The target is BolA, a DNA-binding transcriptional regulator from Gammaproteobacteria. Its binding site spans β-strands, the neighbouring helical surface and nearby loops.

Target sequence: MNIEQIITGKVTAALLPTHLEVINESHMHSVPVNSETHFKVVVVSEAFVGKRPVQRHQMVYGILAEELQGGVHALALHTYSPQEWSGVAPDSPLCRGGSKASH

The starting design is a 79-residue helical minibinder: SDKEMAKLVLRVMIELGLFDRAKHPDIYQTHLGDALELAEDNPNASLSEIAEKQFSIVYPDDKTLIAEAVKIAKEIENQ

All structures and outcomes here come from a computed model, so they are plausible predictions that no experiment has checked. Residues belong to the binder unless marked as the target's.

Q: I14, in helix 1, makes no lasting target contact. If I14->L were built, would it beat the starting design at binding?

A: Probably not; they are predicted to be even. L14 also stays clear of the target, which may be why the swap matters little. The starting design remains the running best.

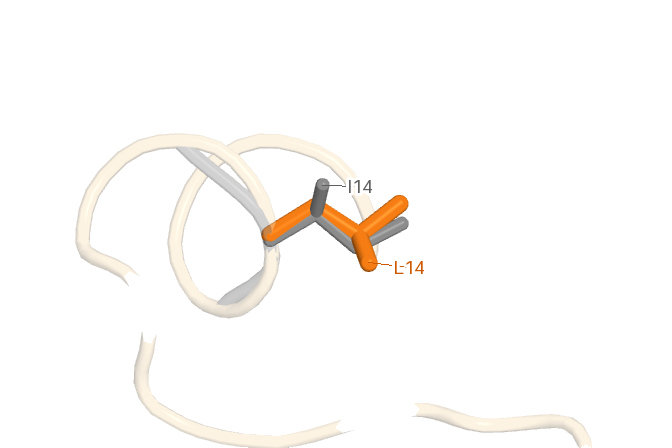
I14->L, with the old side chain gray and the new one orange; target residues, blue in other close-ups, are too distant to appear. Dashes in these pictures mark polar contacts in a single prediction; the description keeps to bonds found in a majority of the models.

Q: D20's backbone hydrogen-bonds to target H29, and I57 rests against target Q58. E37 forms a salt bridge with target R52, touches target P53 and V54, and hydrogen-bonds to the latter's backbone. Does binding rise after D20->V, E37->Y and I57->Y?

A: No, predicted binding falls sharply, and no reliable complex emerges. Losing the salt bridge may contribute, but the three substitutions cannot be separated.

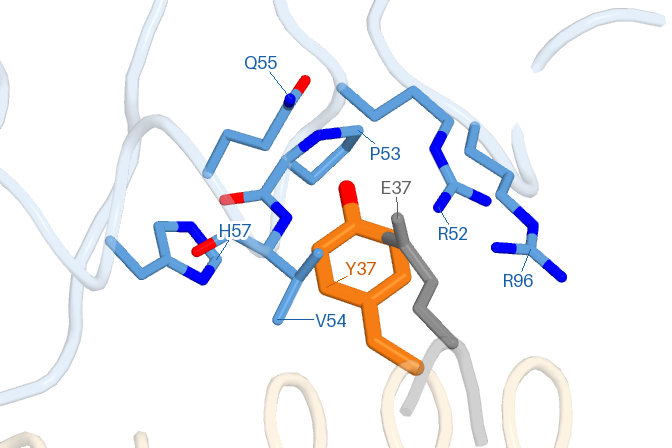
E37->Y, overlaid on the earlier pose near target R52, P53 and V54.

Q: Loop residue Y59 lies against target L68 and hydrogen-bonds to the backbone of target H73. What happens to binding with Y59->I?

A: It is predicted to decrease greatly, leaving the binder's placement uncertain. Isoleucine is shorter and has no hydroxyl, so it probably cannot reach both partners.

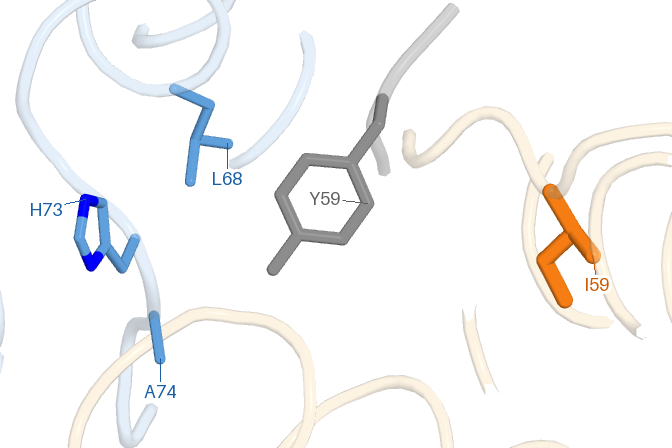
Y59->I, overlaid on the earlier pose near target L68, H73 and A74.

Q: F19 grazes target H29 and H38, H31 grazes target Y61 and L75, and I57 touches target Q58. Would F19->R, H31->Y and I57->V make binding weaker or stronger?

A: Weaker, the model predicts. It finds no dependable arrangement, so contacts cannot tell us which substitution is responsible.

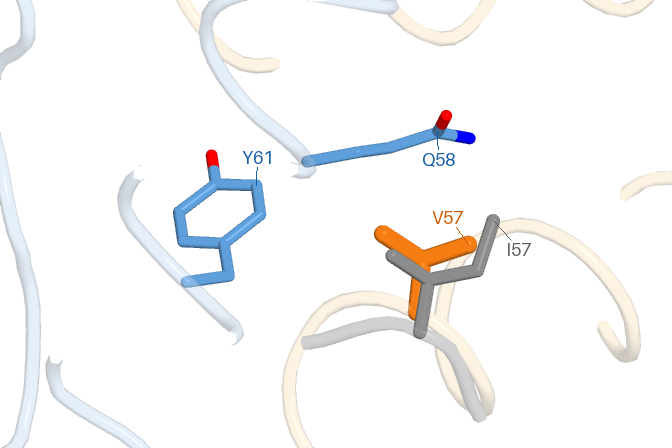
I57->V beside target Q58 and Y61.

Q: E37 and D41, in helix 2, both pair with target R52, while Y59 meets target L68 and H73. Do E37->L, D41->F and Y59->W give better affinity than the running best?

A: No, predicted affinity is much poorer, with no settled pose. The target's positive R52 loses both acidic partners, and the bulkier tryptophan may also fit badly.

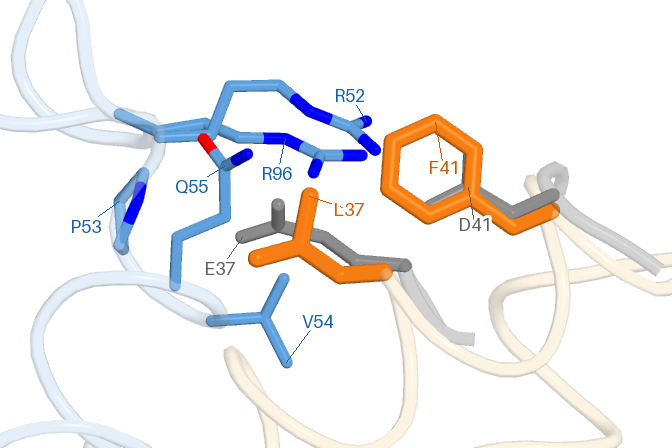
E37->L and D41->F, overlaid on the earlier pose near target R52, P53 and V54.

Q: E37->Q puts an amide in place of the acid facing target R52 and the backbone of target V54. Would this design beat the running best?

A: Probably not; it is predicted to fall far short, without a convincing complex. Glutamine keeps glutamate's size and can still hydrogen-bond, so the negative charge seems to be what matters.

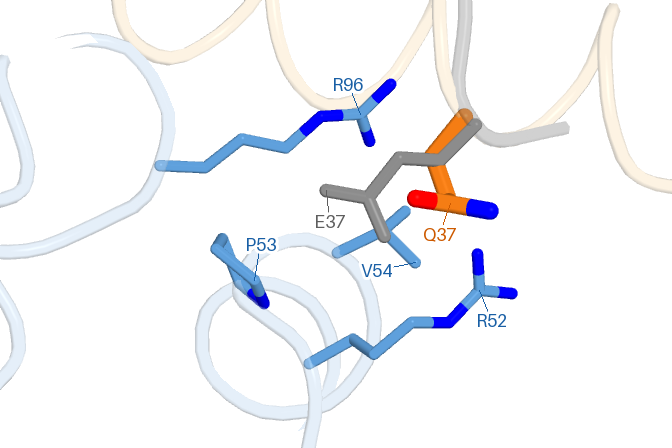
E37->Q, overlaid on the earlier pose near target R52, P53 and V54.

Q: N42 sits in the loop after helix 2, without a stable target contact. Does binding rise after N42->Y?

A: Yes, predicted binding rises greatly, and this becomes the running best. Y42 has no stable target contact either. Elsewhere, F19 now meets target A74, and H24 and I27 meet target H38, while H24 leaves target H29 and L38 leaves target V54. The tyrosine may shift how the binder sits, but the contacts do not directly explain the gain.

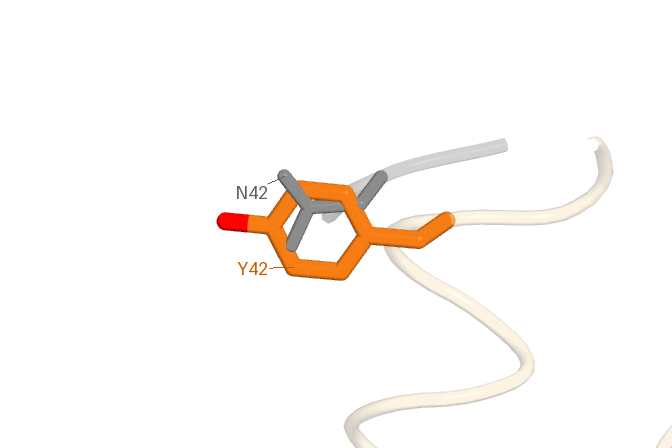
N42->Y, with no target residue near enough to draw.

Q: With Y42 carried forward, K23 touches target M28, I57 touches target Q58 and Y61, and D61's backbone hydrogen-bonds to target Q69. Would K23->E, I57->L and D61->R make binding weaker or stronger?

A: Stronger, by prediction, and all three join the running best. The old contacts persist, while L57 also reaches target V54 and R61 lies along target A65 and Q69. H31 gains packing and a hydrogen bond with target Y61. Fuller coverage of the target's helical surface may help, though no single substitution can be credited.

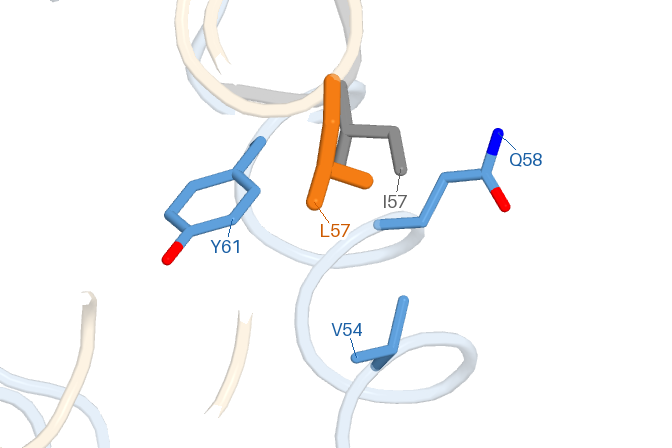
I57->L beside target V54, Q58 and Y61.

Q: D34, in helix 2, touches target V54 and hydrogen-bonds to target H57 and Y61. D41 pairs with target R52, and R61 meets target A65 and Q69. Do D34->M, D41->N and R61->E improve affinity?

A: No, computed affinity is far poorer. M34 keeps the packing but loses both hydrogen bonds, N41 loses the salt bridge, and E61 holds target Q69 only through a backbone bond. The missing polar interactions are a likely cause.

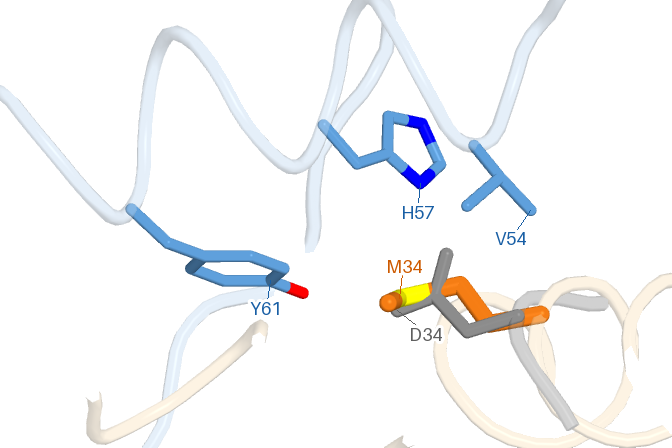
D34->M beside target V54, H57 and Y61.

Q: H31 hydrogen-bonds to target Y61 and the backbone of target L75, while A39 and Y42 lie off the interface. If H31->N, A39->V and Y42->H were combined, would they beat the running best?

A: Probably not; the model rates them even, so none is kept. N31 only brushes those partners, and V39 and H42 stay off the interface. Unless the substitutions offset each other, neither H31's bonds nor tyrosine specifically at 42 seems essential.

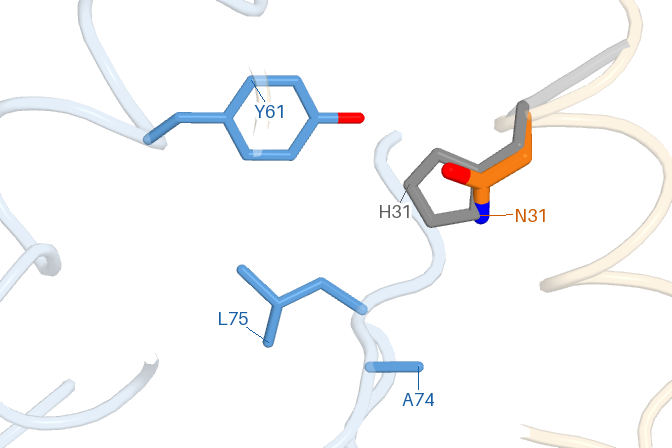
H31->N beside target Y61, A74 and L75.

Q: Loop residues F19 and E23 touch target A74 and M28 respectively, and D34 bonds to target H57 and Y61. Does binding rise after F19->S, E23->W and D34->T?

A: No, it falls steeply in the model, which cannot place the binder reliably. Losing the ring at 19, adding bulk at 23 or removing the acid at 34 could each contribute.

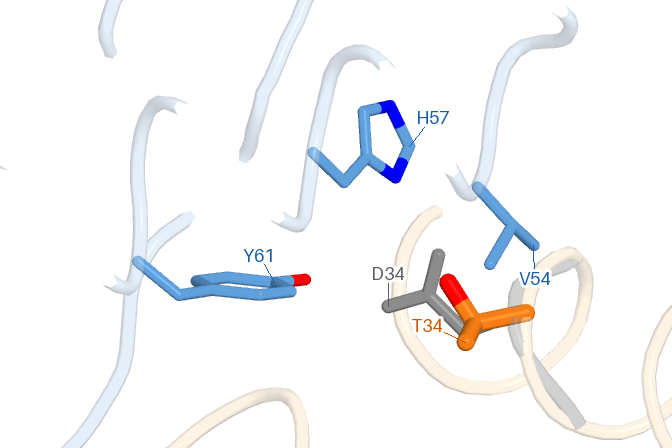
D34->T, overlaid on the earlier pose near target V54, H57 and Y61.

Q: D34->E lengthens the acid facing target V54, H57 and Y61 by one carbon. What happens to binding?

A: Predicted binding stays put, and D34 is retained. E34 keeps the packing and both hydrogen bonds, although H31 loses its bonds to target Y61 and L75. A carboxylate of either length appears to suit these target hydrogen-bond donors.

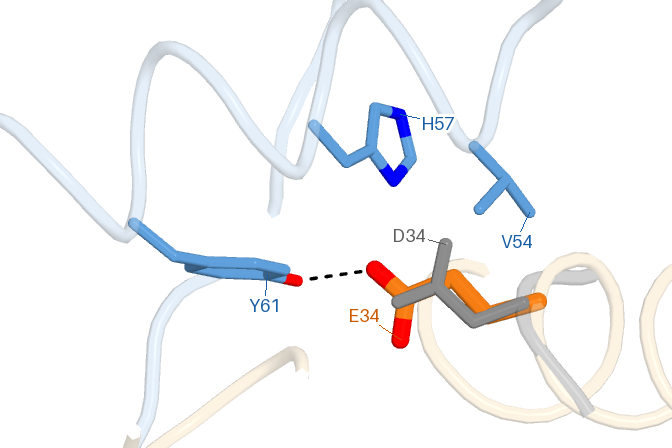
D34->E beside target V54, H57 and Y61.

Q: L18's backbone bonds to target H38, Y59 meets target L68 and H73, and R61 meets target A65 and Q69. Would L18->Q, Y59->Q and R61->H make binding weaker or stronger?

A: Much weaker, the model predicts. Q18 loses the backbone bond, Q59 bonds to the backbone of target L68 instead of H73, and H61 keeps only packing against target Q69. F19 also leaves target A74. Loosening both binder loops at once plausibly explains the drop.

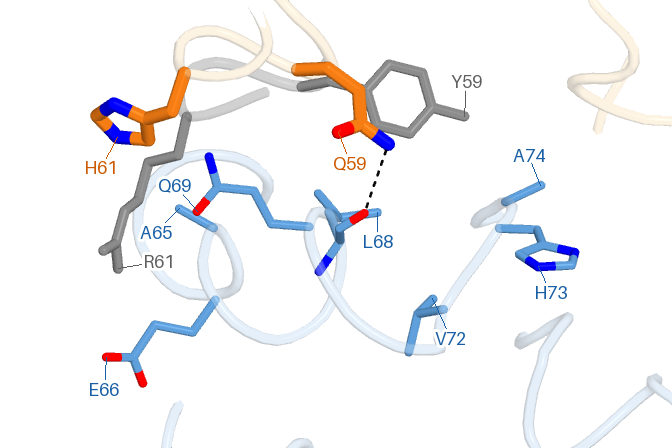
Y59->Q and R61->H beside target A65, L68, Q69 and H73.

Q: Q54, in helix 3, has no persistent target contact. Does Q54->H give better affinity than the running best?

A: No, expected affinity is about equal, and Q54 stays. Histidine finds no target partner either, which probably explains the indifference.

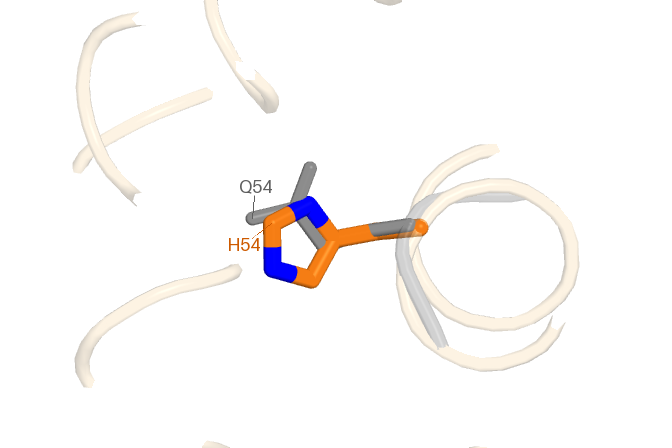
Q54->H, with no target residue near enough to draw.

Q: D26 pairs with target K40, bonds to target H78 and touches target A76, close to the target's like-charged E25. I27 nestles among target H38, A74, L75 and A76, and L57 covers target V54, Q58 and Y61. Would a design with D26->L, I27->N and L57->I beat the running best?

A: Probably not; it is predicted to fall short. L26 merely touches target K40, N27 trades most of the packing for a bond to the backbone of target L75, and I57 misses target V54. These losses seem to outweigh any relief of charge repulsion.

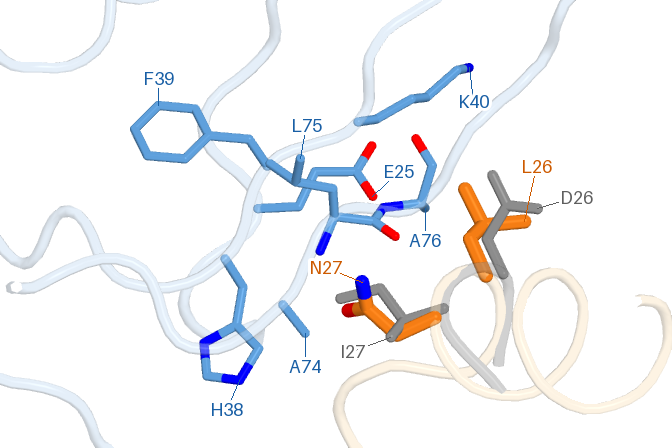
I27->N and D26->L beside target E25, H38, K40, A74, L75 and A76.

Q: D26->E extends the acid that meets target K40, A76 and H78. Does binding rise?

A: No, modelled binding stays flat, and D26 remains. E26 loses contact with target A76 and is still near target E25, but keeps the salt bridge and hydrogen bond. Those probably matter more than exact length.

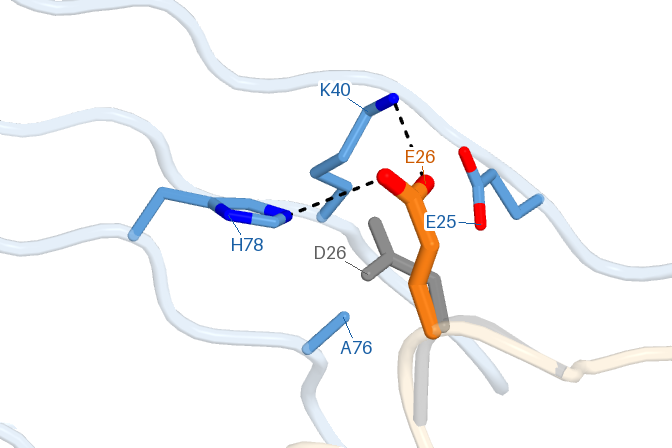
D26->E beside target E25, K40, A76 and H78.

Q: E37 still pairs with target R52 and sits against target P53 and V54. What happens to binding with E37->R?

A: It is predicted to decrease sharply, and no trustworthy pose remains. Arginine likely repels target R52, consistent with the need for negative charge that glutamine suggests.

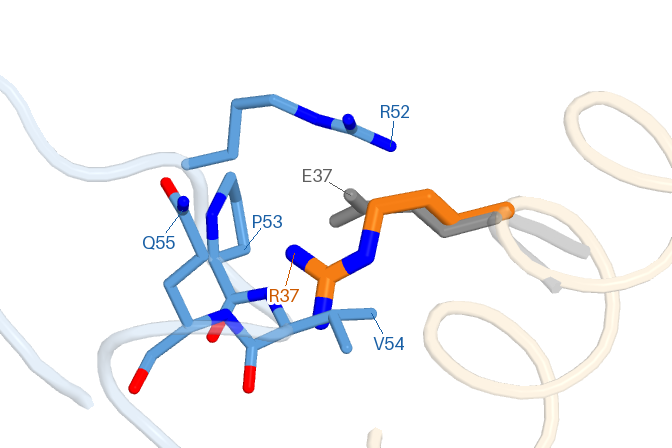
E37->R, overlaid on the earlier pose near target R52, P53 and V54.

Q: E23 and H24 touch target M28, and H24 also meets target H38 and bonds to the backbone of target E25. D34 bonds to target H57 and Y61. Would E23->N, H24->F and D34->A make binding weaker or stronger?

A: Far weaker, by prediction, with no well-defined complex. Neither phenylalanine nor alanine can supply the former side-chain hydrogen bonds, a plausible cause, though each substitution's share is unknown.

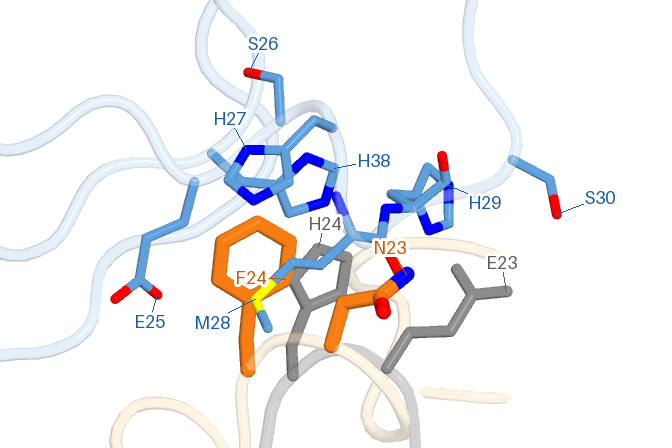
H24->F and E23->N, overlaid on the earlier pose near target E25, M28, H29 and H38.

Q: Loop residue G17 has no regular target contact, F19 touches target A74, and D34 meets target V54, H57 and Y61. Do G17->P, F19->D and D34->L improve affinity?

A: No, computed affinity is much poorer, and the binder's position is unresolved. Proline may strain the loop, aspartate replaces a hydrophobic ring with a charge, and leucine's side chain cannot hydrogen-bond. Any of these could be responsible.

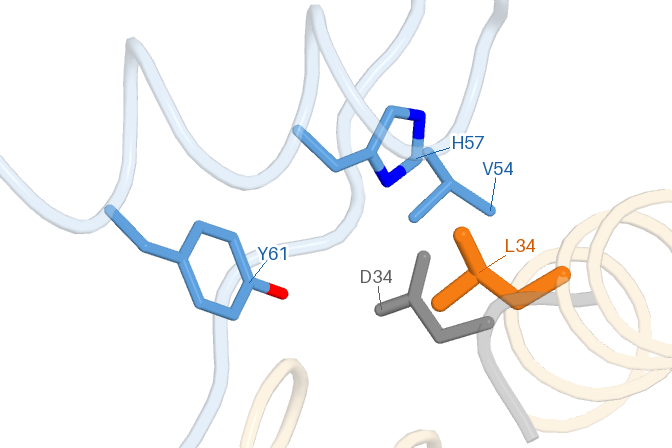
D34->L beside target V54, H57 and Y61.

The best design overall carries N42->Y, K23->E, I57->L and D61->R, and is predicted to bind far better than the start, with a confidently modelled interface.

Final sequence: SDKEMAKLVLRVMIELGLFDRAEHPDIYQTHLGDALELAEDYPNASLSEIAEKQFSLVYPRDKTLIAEAVKIAKEIENQ

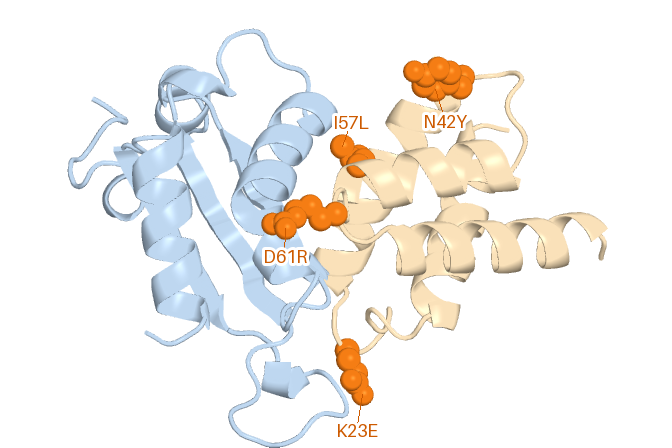
The final complex, with the target pale blue, the binder pale orange and the side chains that differ from the start as orange spheres.

The predictions favor a row of acids along binder helix 2. The clearest case is E37, facing target R52, where both a neutral amide and a positive charge are very costly. D41 shares that partner, though it is never changed alone. Aspartate or glutamate serves at 34, facing target H57 and Y61, and at 26, facing target K40 and H78. Every design lacking one of these acids fares worse, although only position 37 isolates the effect.

Around that row, the model favors tyrosine at 59, spanning target L68 and the backbone of target H73. Combined substitutions more tentatively support hydrophobic F19 and I27 against the target's strands, H24 beside target E25 and H38, and L57 and R61 along the target's helical surface. Off the interface, tyrosine at 42 is strongly preferred to asparagine, and histidine may serve too. The predictions argue against neutralizing or reversing the helix 2 acids, replacing Y59, or trading hydrophobic packing at the target's strands for polar side chains.